Mutating a nanobody against an acyl carrier protein

The target, acyl carrier protein from an unclassified Corynebacterium: MASLQEQLAKLQSTQDSDARTAQPTTAQKIRTIIARVLGEEPESIATSTLLQDLGASSLDIIEIAVRLEIEFPQQLRSDKVRATMSIADLAVLIDATQG

The starting nanobody, numbered sequentially along its chain: QVQLQESGGGLVQAGGSLRLSCAAAGRTVSDYIMGWFRQAPGKEREFVGTMGSKSGRTYYADSVKGRFIISRDNAKNTVYLQMNSLKPEDTAVYYCAAEDIYGSRSGAELYWGQGTQVTVSS

Predicted complex (target, then binder):
Amino acid sequence: MASLQEQLAKLQSTQDSDARTAQPTTAQKIRTIIARVLGEEPESIATSTLLQDLGASSLDIIEIAVRLEIEFPQQLRSDKVRATMSIADLAVLIDATQG
Amino acid sequence: QVQLQESGGGLVQAGGSLRLSCAAAGRTVSDYIMGWFRQAPGKEREFVGTMGSKSGRTYYADSVKGRFIISRDNAKNTVYLQMNSLKPEDTAVYYCAAEDIYGSRSGAELYWGQGTQVTVSS
Repeated sequence: MASLQEQLAKLQSTQDSDARTAQPTTAQKIRTIIARVLGEEPESIATSTLLQDLGASSLDIIEIAVRLEIEFPQQLRSDKVRATMSIADLAVLIDATQG
Repeated sequence: QVQLQESGGGLVQAGGSLRLSCAAAGRTVSDYIMGWFRQAPGKEREFVGTMGSKSGRTYYADSVKGRFIISRDNAKNTVYLQMNSLKPEDTAVYYCAAEDIYGSRSGAELYWGQGTQVTVSS
């Protein structure tokens, strides 16, 4: 598991509060989850493409929503995820609820 | 930076075909997720389809699936949208876009072409 987590980290920049490095953005974290559920490469998923246009089934949407709630606890409830949302829409929703 | 120029738009009869081109300069099209969007008068810009940067994996809006085909010619640094079985509802300005999903801290950088008009007469 550590080597897989390290491999995933290689695909993203890191950032700290001093702006010396980049952390994975909200959008990149969402992209990784969606790509994993759909069995696709992250580089095939445009930020503005709706989940329904990616061919996500209703079961895929449920799995994506559950994984997103786990990744962003207290920022996103799984019942707020819609097939008509994109990565951009989800990122806005998540970032709006910093609490 | 990538600069995009669409071409190939025009007037075509319903049932006809048209191929749009999106020529890129400055960077290689295979470095980006390439996309096609369209905007009809009085409507919001809507997704038509995308092609992934490495795999070339395509996704299409349901309204065009089976009729439109995205392809890429890396030697010409150009992405195409082949539009078949055109309907009056396909009338719109068509835009090419390039997305670098690693280009910014907030997600991705998008680069847009100027658009090309497609008009489908009944």

All structures and binding changes described here were computed, and none was confirmed by measurement.

Step 1. The nanobody mutations E99H and I101L, both in CDR3, scored far below the starting design. E99 had formed a salt bridge with target R31 and hydrogen bonds with target T47, while I101 had rested against target R31 and E43. The variant could not be placed reliably. Histidine lacks the negative charge that suited R31, which may have contributed. Neither mutation was kept.

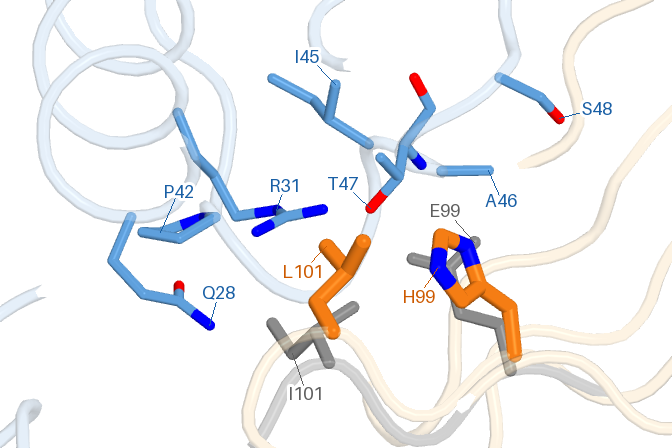
E99H and I101L overlaid on the earlier pose near target Q28, R31 and T47, with old side chains gray, new ones orange and target residues blue. These views use one predicted model apiece and draw its polar contacts as dashes; only those that persist from model to model count as bonds in the text.

Step 2. With Y32F in CDR1 and A108G in CDR3, predicted affinity increased. Position 32 had no consistent target contact before or after, and glycine gave up alanine's faint touch on target T47. The contacts did not explain the gain. The pair became the working design.

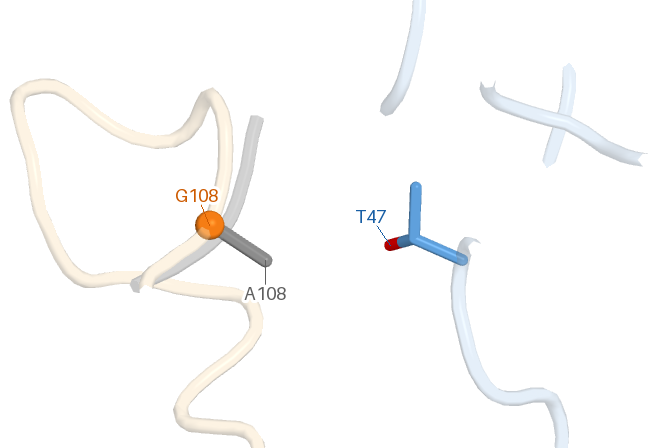
A108G beside target T47.

Step 3. Y59S in CDR2 and I101M were together predicted to be very harmful and were dropped. Y59 had hydrogen-bonded to target E40 and lain against target S44 and L54. No dependable binding mode emerged for the variant. Serine probably could not span the space the ring had filled, and methionine replaced a compact, branched side chain with a flexible one.

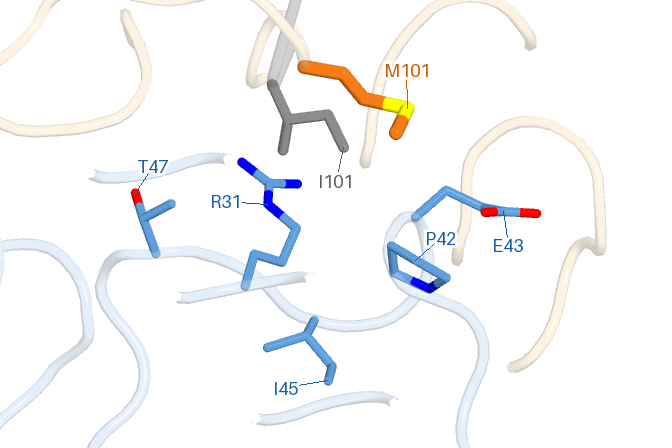
I101M near target R31, P42 and E43.

Step 4. The modelled interface deteriorated sharply with S55N in CDR2 and I101T, so the working design stood. S55 had only grazed target S44, whereas I101 had nestled against target R31 and E43. The variant's placement was uncertain. Threonine is branched like isoleucine but smaller and polar, perhaps a poorer partner for the hydrocarbon stems of those charged residues.

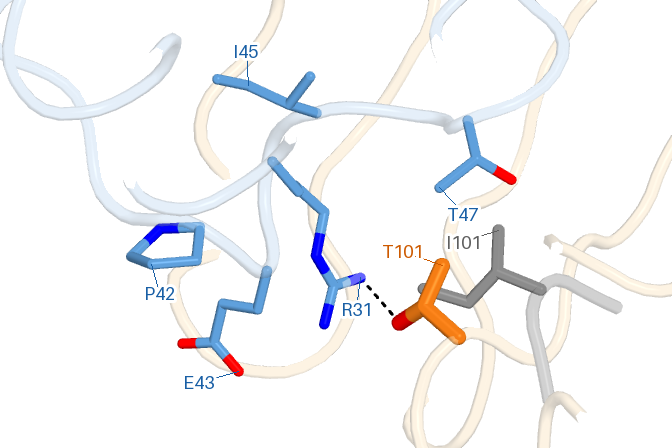
I101T near target R31, E43 and I45.

Step 5. G52R and Y59H, both in CDR2, scored far below the working design and were discarded. G52 had sat just within reach of target E43 and S44, where arginine may have lacked room. Histidine offered a smaller, more polar ring than tyrosine to target L54. With no trustworthy model of the complex, both explanations remained tentative.

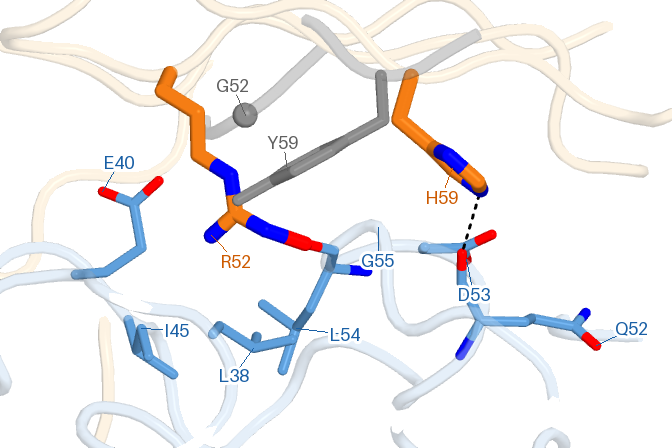
Y59H and G52R near target E40, D53 and L54.

Step 6. Combining S55N with E109Y in CDR3 increased predicted affinity greatly. N55 brushed target E41 as well as S44. E109 had made no lasting contact, but tyrosine settled against target A46. Covering that small nonpolar residue and removing a negative charge near an acidic target were plausible benefits, although neither mutation was tested alone. Both entered the working design. S55N's presence here also suggested that I101T had been the problem in step 4.

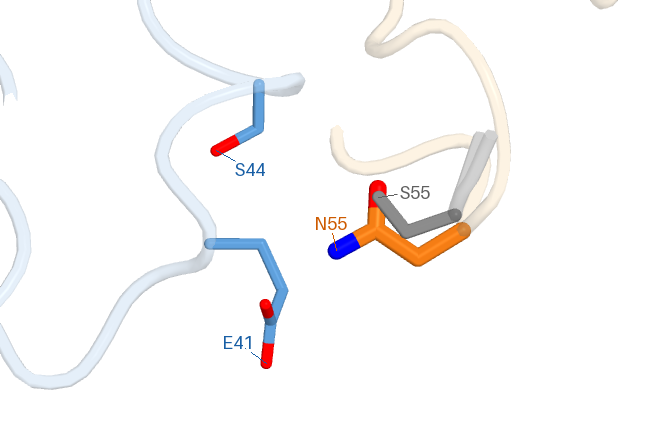
S55N beside target E41 and S44.

Step 7. A large drop in predicted affinity followed I33F in CDR1 and Y109N, and neither was retained. I33 had fitted against target E43, I45 and A46, and Y109 had also covered A46. The variant found no convincing position on the target. Phenylalanine may have been too bulky for the first site, and asparagine too small and polar for the second.

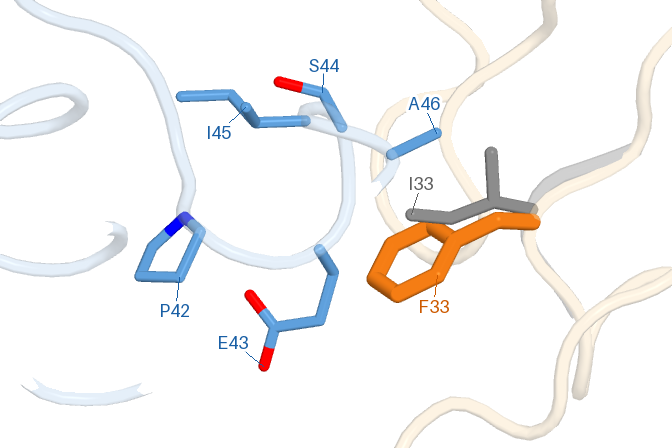
I33F overlaid on the earlier pose near target E43, I45 and A46.

Step 8. N55A and G108M were predicted to be strongly harmful as a pair and were set aside. Both positions had made only glancing contacts, N55 with target E41 and S44, and G108 with target T47. Such light contacts did not explain why the variant could no longer be placed with confidence. Methionine may have crowded CDR3 or restricted a backbone shape that glycine allowed.

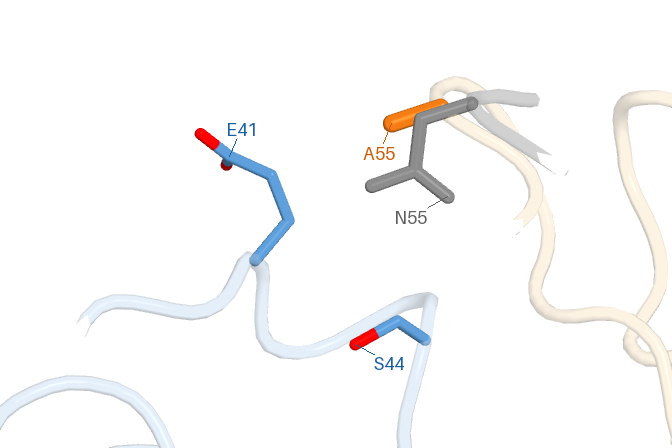
N55A beside target E41 and S44.

Step 9. R57K in CDR2 and I101L scored below the working design and were not adopted. Lysine preserved arginine's salt bridge to target E40, though with less packing against it. Leucine still lay against target R31 and E43, but the backbone hydrogen bond from position 101 to target Q28 disappeared. The nanobody shifted, separating its I33 from target I45 and its Y102 from target E43. Even these conservative swaps thus came with losses elsewhere in the interface.

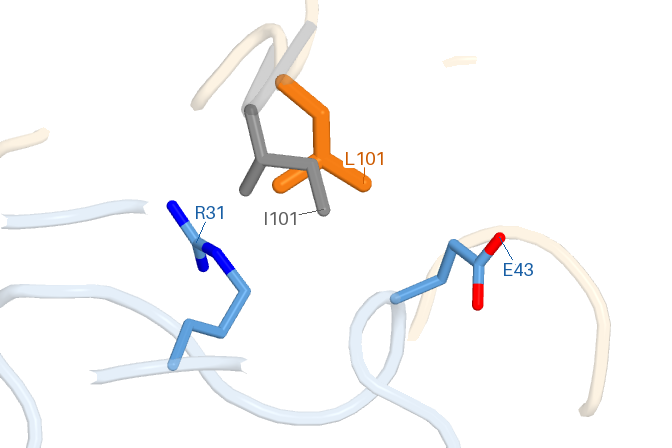
I101L near target R31 and E43, with the old binder overlaid on the new pose.

Step 10. With N55S and I101P, the modelled interface deteriorated severely. Serine gained hydrogen bonds to target E43 in a shifted pose, but proline retained only the E43 contact, losing target R31 and the backbone bond to target Q28. Proline has no backbone NH and constrains the chain, so it may have distorted CDR3. The pair was rejected.

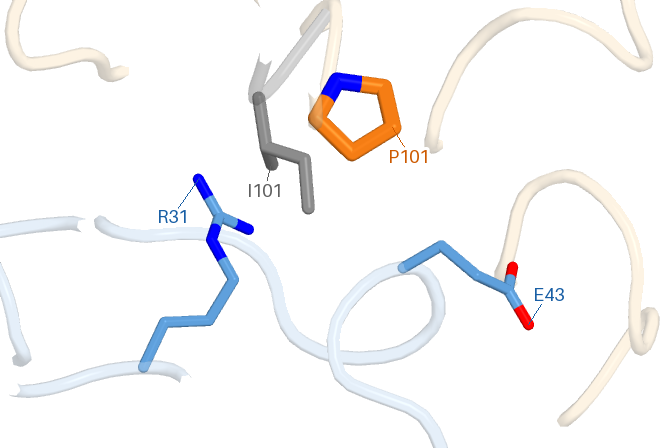
I101P near target R31 and E43, with the old binder overlaid on the new pose.

Step 11. Predicted affinity decreased steeply with I101G and Y109K, leaving the working design unchanged. Glycine removed the side chain that had met target R31 and E43, and lysine put a flexible, charged group where a ring had covered target A46. The binding mode became uncertain, plausibly because CDR3 had lost two packing surfaces at once.

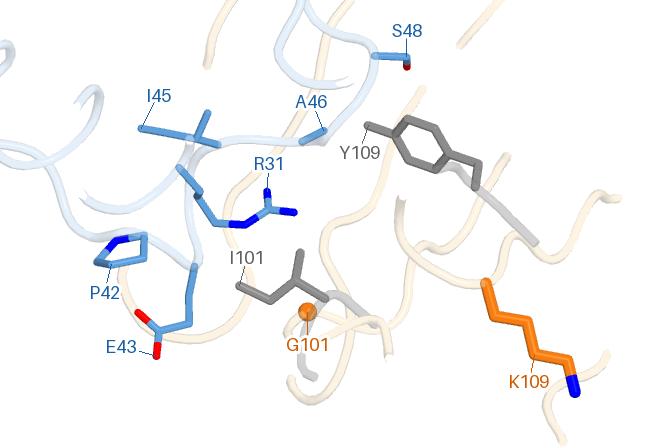
I101G and Y109K overlaid on the earlier pose near target R31, E43 and A46.

Step 12. G52K and Y59R scored far below the working design and went no further. Positive charges might have seemed suited to nearby target E40 and E43, yet no reliable complex was predicted. As in step 5, a long side chain replaced glycine and the tyrosine against target S44 and L54 was lost, suggesting that fit mattered more here than charge.

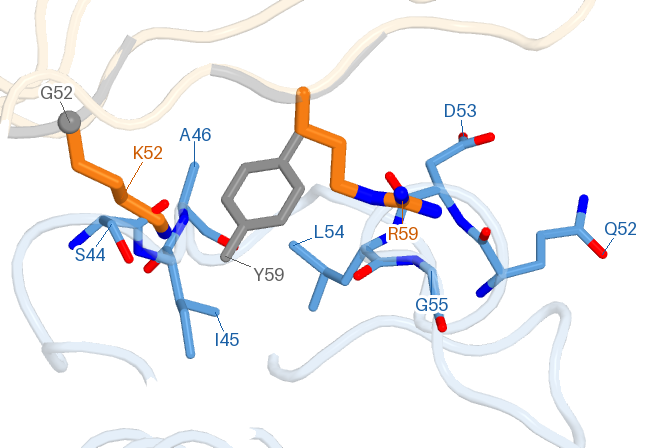
Y59R and G52K overlaid on the earlier pose near target S44, D53 and L54.

Step 13. R57K together with L110A in CDR3 was predicted to be helpful, and both joined the working design. K57 kept the salt bridge to target E40 and the packing against target E40 and S44. Position 110 had no persistent target contact in either form, and the nanobody's E99 lost its salt bridge to target R31, so the contacts did not account for the gain. Lysine's acceptance here pointed to I101L as the likelier cause of the decline in step 9.

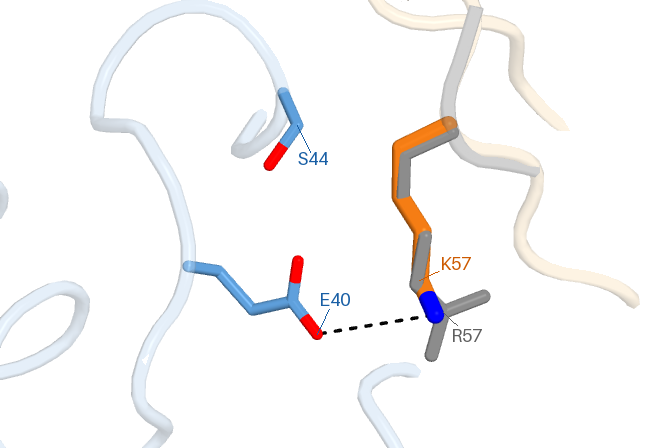
R57K beside target E40 and S44.

Step 14. E99R and Y109K caused a large decrease in predicted affinity and were abandoned. E99 had still hydrogen-bonded to both the side chain and backbone of target T47, and Y109 had covered target A46. The variant's position could not be established. Arginine cannot accept hydrogen bonds as glutamate does, and it may also have been repelled by target R31.

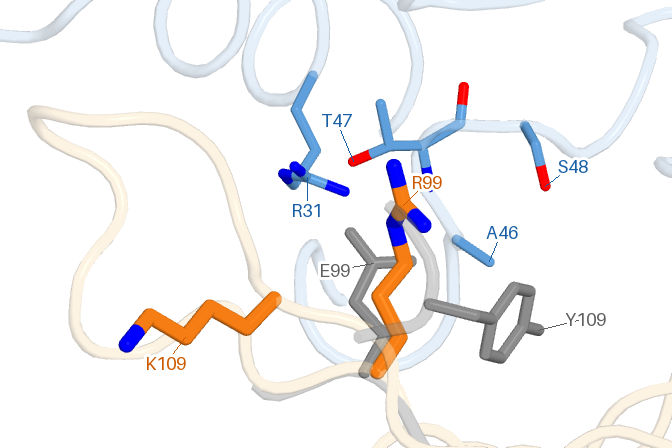
E99R and Y109K overlaid on the earlier pose near target R31, A46 and T47.

Step 15. The combination of S53K in CDR2 and I101Y scored far below the working design. Both positions kept their backbone hydrogen bonds, to target E43 and Q28 respectively. Lysine added packing on E43, tyrosine reached target P42, and the nanobody's E99 and G108 gained bonds to target R31 and T47. However, the pose moved, and its I33 and Y102 lost packing against target I45 and E43. The larger side chains may have displaced a better fit, and neither was kept.

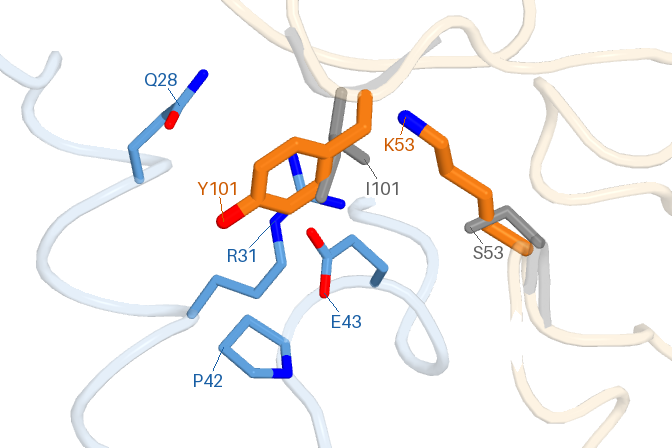
I101Y and S53K near target Q28, P42 and E43, with the old binder overlaid on the new pose.

Step 16. I101Q and G108T were predicted to be highly harmful and were not carried forward. Glutamine put a polar amide where isoleucine had leaned on target R31 and E43, while threonine added a branched side chain near target T47. Either could have disturbed CDR3, but the model was too uncertain to show how.

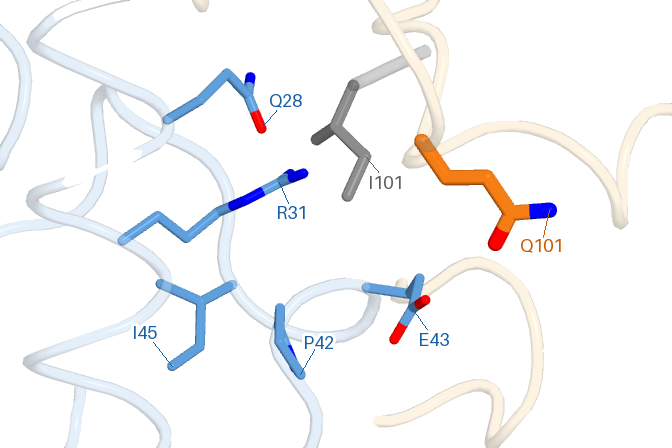
I101Q near target Q28, R31 and E43.

Step 17. The modelled interface deteriorated greatly with I33R and I101M, so the working design was retained. These mutations replaced both isoleucines that had packed against target E43, and no credible binding mode remained. Arginine could in principle pair with that glutamate, but probably suited the nonpolar target I45 and A46 poorly.

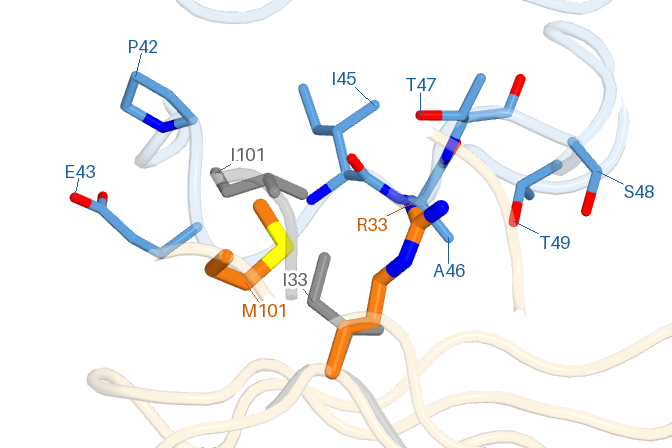
I101M and I33R overlaid on the earlier pose near target E43, I45 and A46.

Step 18. With I101V and G108V, predicted affinity decreased heavily. V101, one carbon smaller than isoleucine, only skimmed target R31 and E43 and lost the backbone bond to target Q28. V108 remained at the fringe of target T47. In the shifted pose, the nanobody's E99 and S106 gained bonds to R31 and its G107 to T47, but these apparently did not compensate. The pair was discarded.

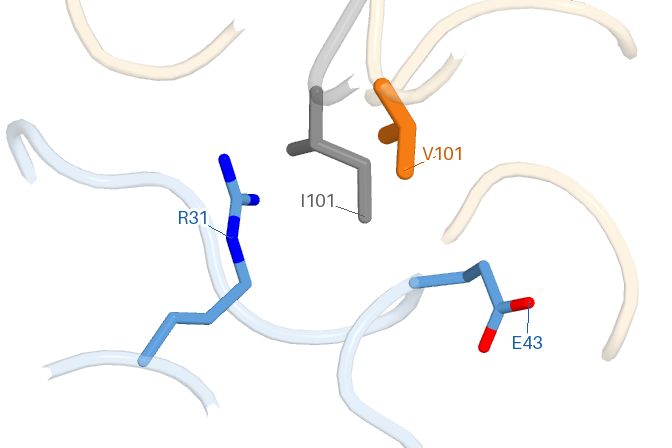
I101V near target R31 and E43, with the old binder overlaid on the new pose.

The best design was the one from step 13, carrying Y32F, S55N, R57K, A108G, E109Y and L110A. It scored far above the starting nanobody, and its interface was predicted with confidence.

Its sequence: QVQLQESGGGLVQAGGSLRLSCAAAGRTVSDFIMGWFRQAPGKEREFVGTMGSKNGKTYYADSVKGRFIISRDNAKNTVYLQMNSLKPEDTAVYYCAAEDIYGSRSGGYAYWGQGTQVTVSS

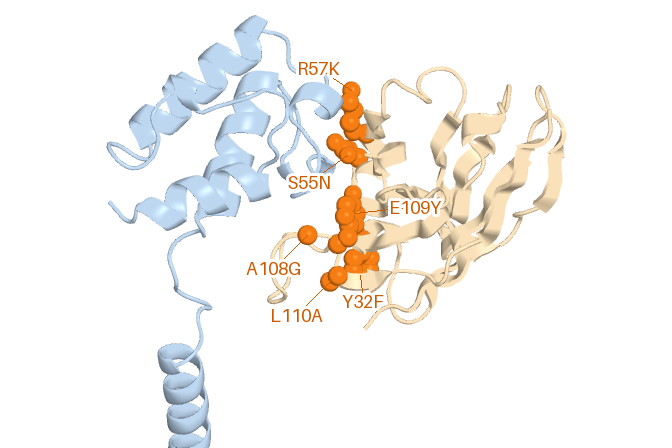
The final complex, with the target pale blue, the nanobody pale orange and side chains that differ from the start as orange spheres.

On this target, the predictions favored close packing around the short helix at P42 to S44 and the loop at I45 to T47. Target E43 was central, meeting the backbone of nanobody S53, hydrogen-bonding with its Y102 and packing against its I33 and I101. Isoleucine was preferred at both positions, with I101 also reaching target R31 and, through its backbone, Q28. Every variant that replaced I101 scored lower, although each carried a second mutation.

Around that center, the predictions favored glutamate at nanobody position 99 to hydrogen-bond with target T47, and lysine or arginine at 57 to pair with target E40. They also favored aromatic side chains: Y59 against target S44 and L54, Y109 over target A46, and the unmutated framework F47 against target D53. The changes to avoid were long side chains at nanobody 52, bulky ones at 108, and positive charges in place of I33, Y59, E99 or Y109. New hydrogen bonds did not improve the predictions when the nanobody also shifted and lost its established packing.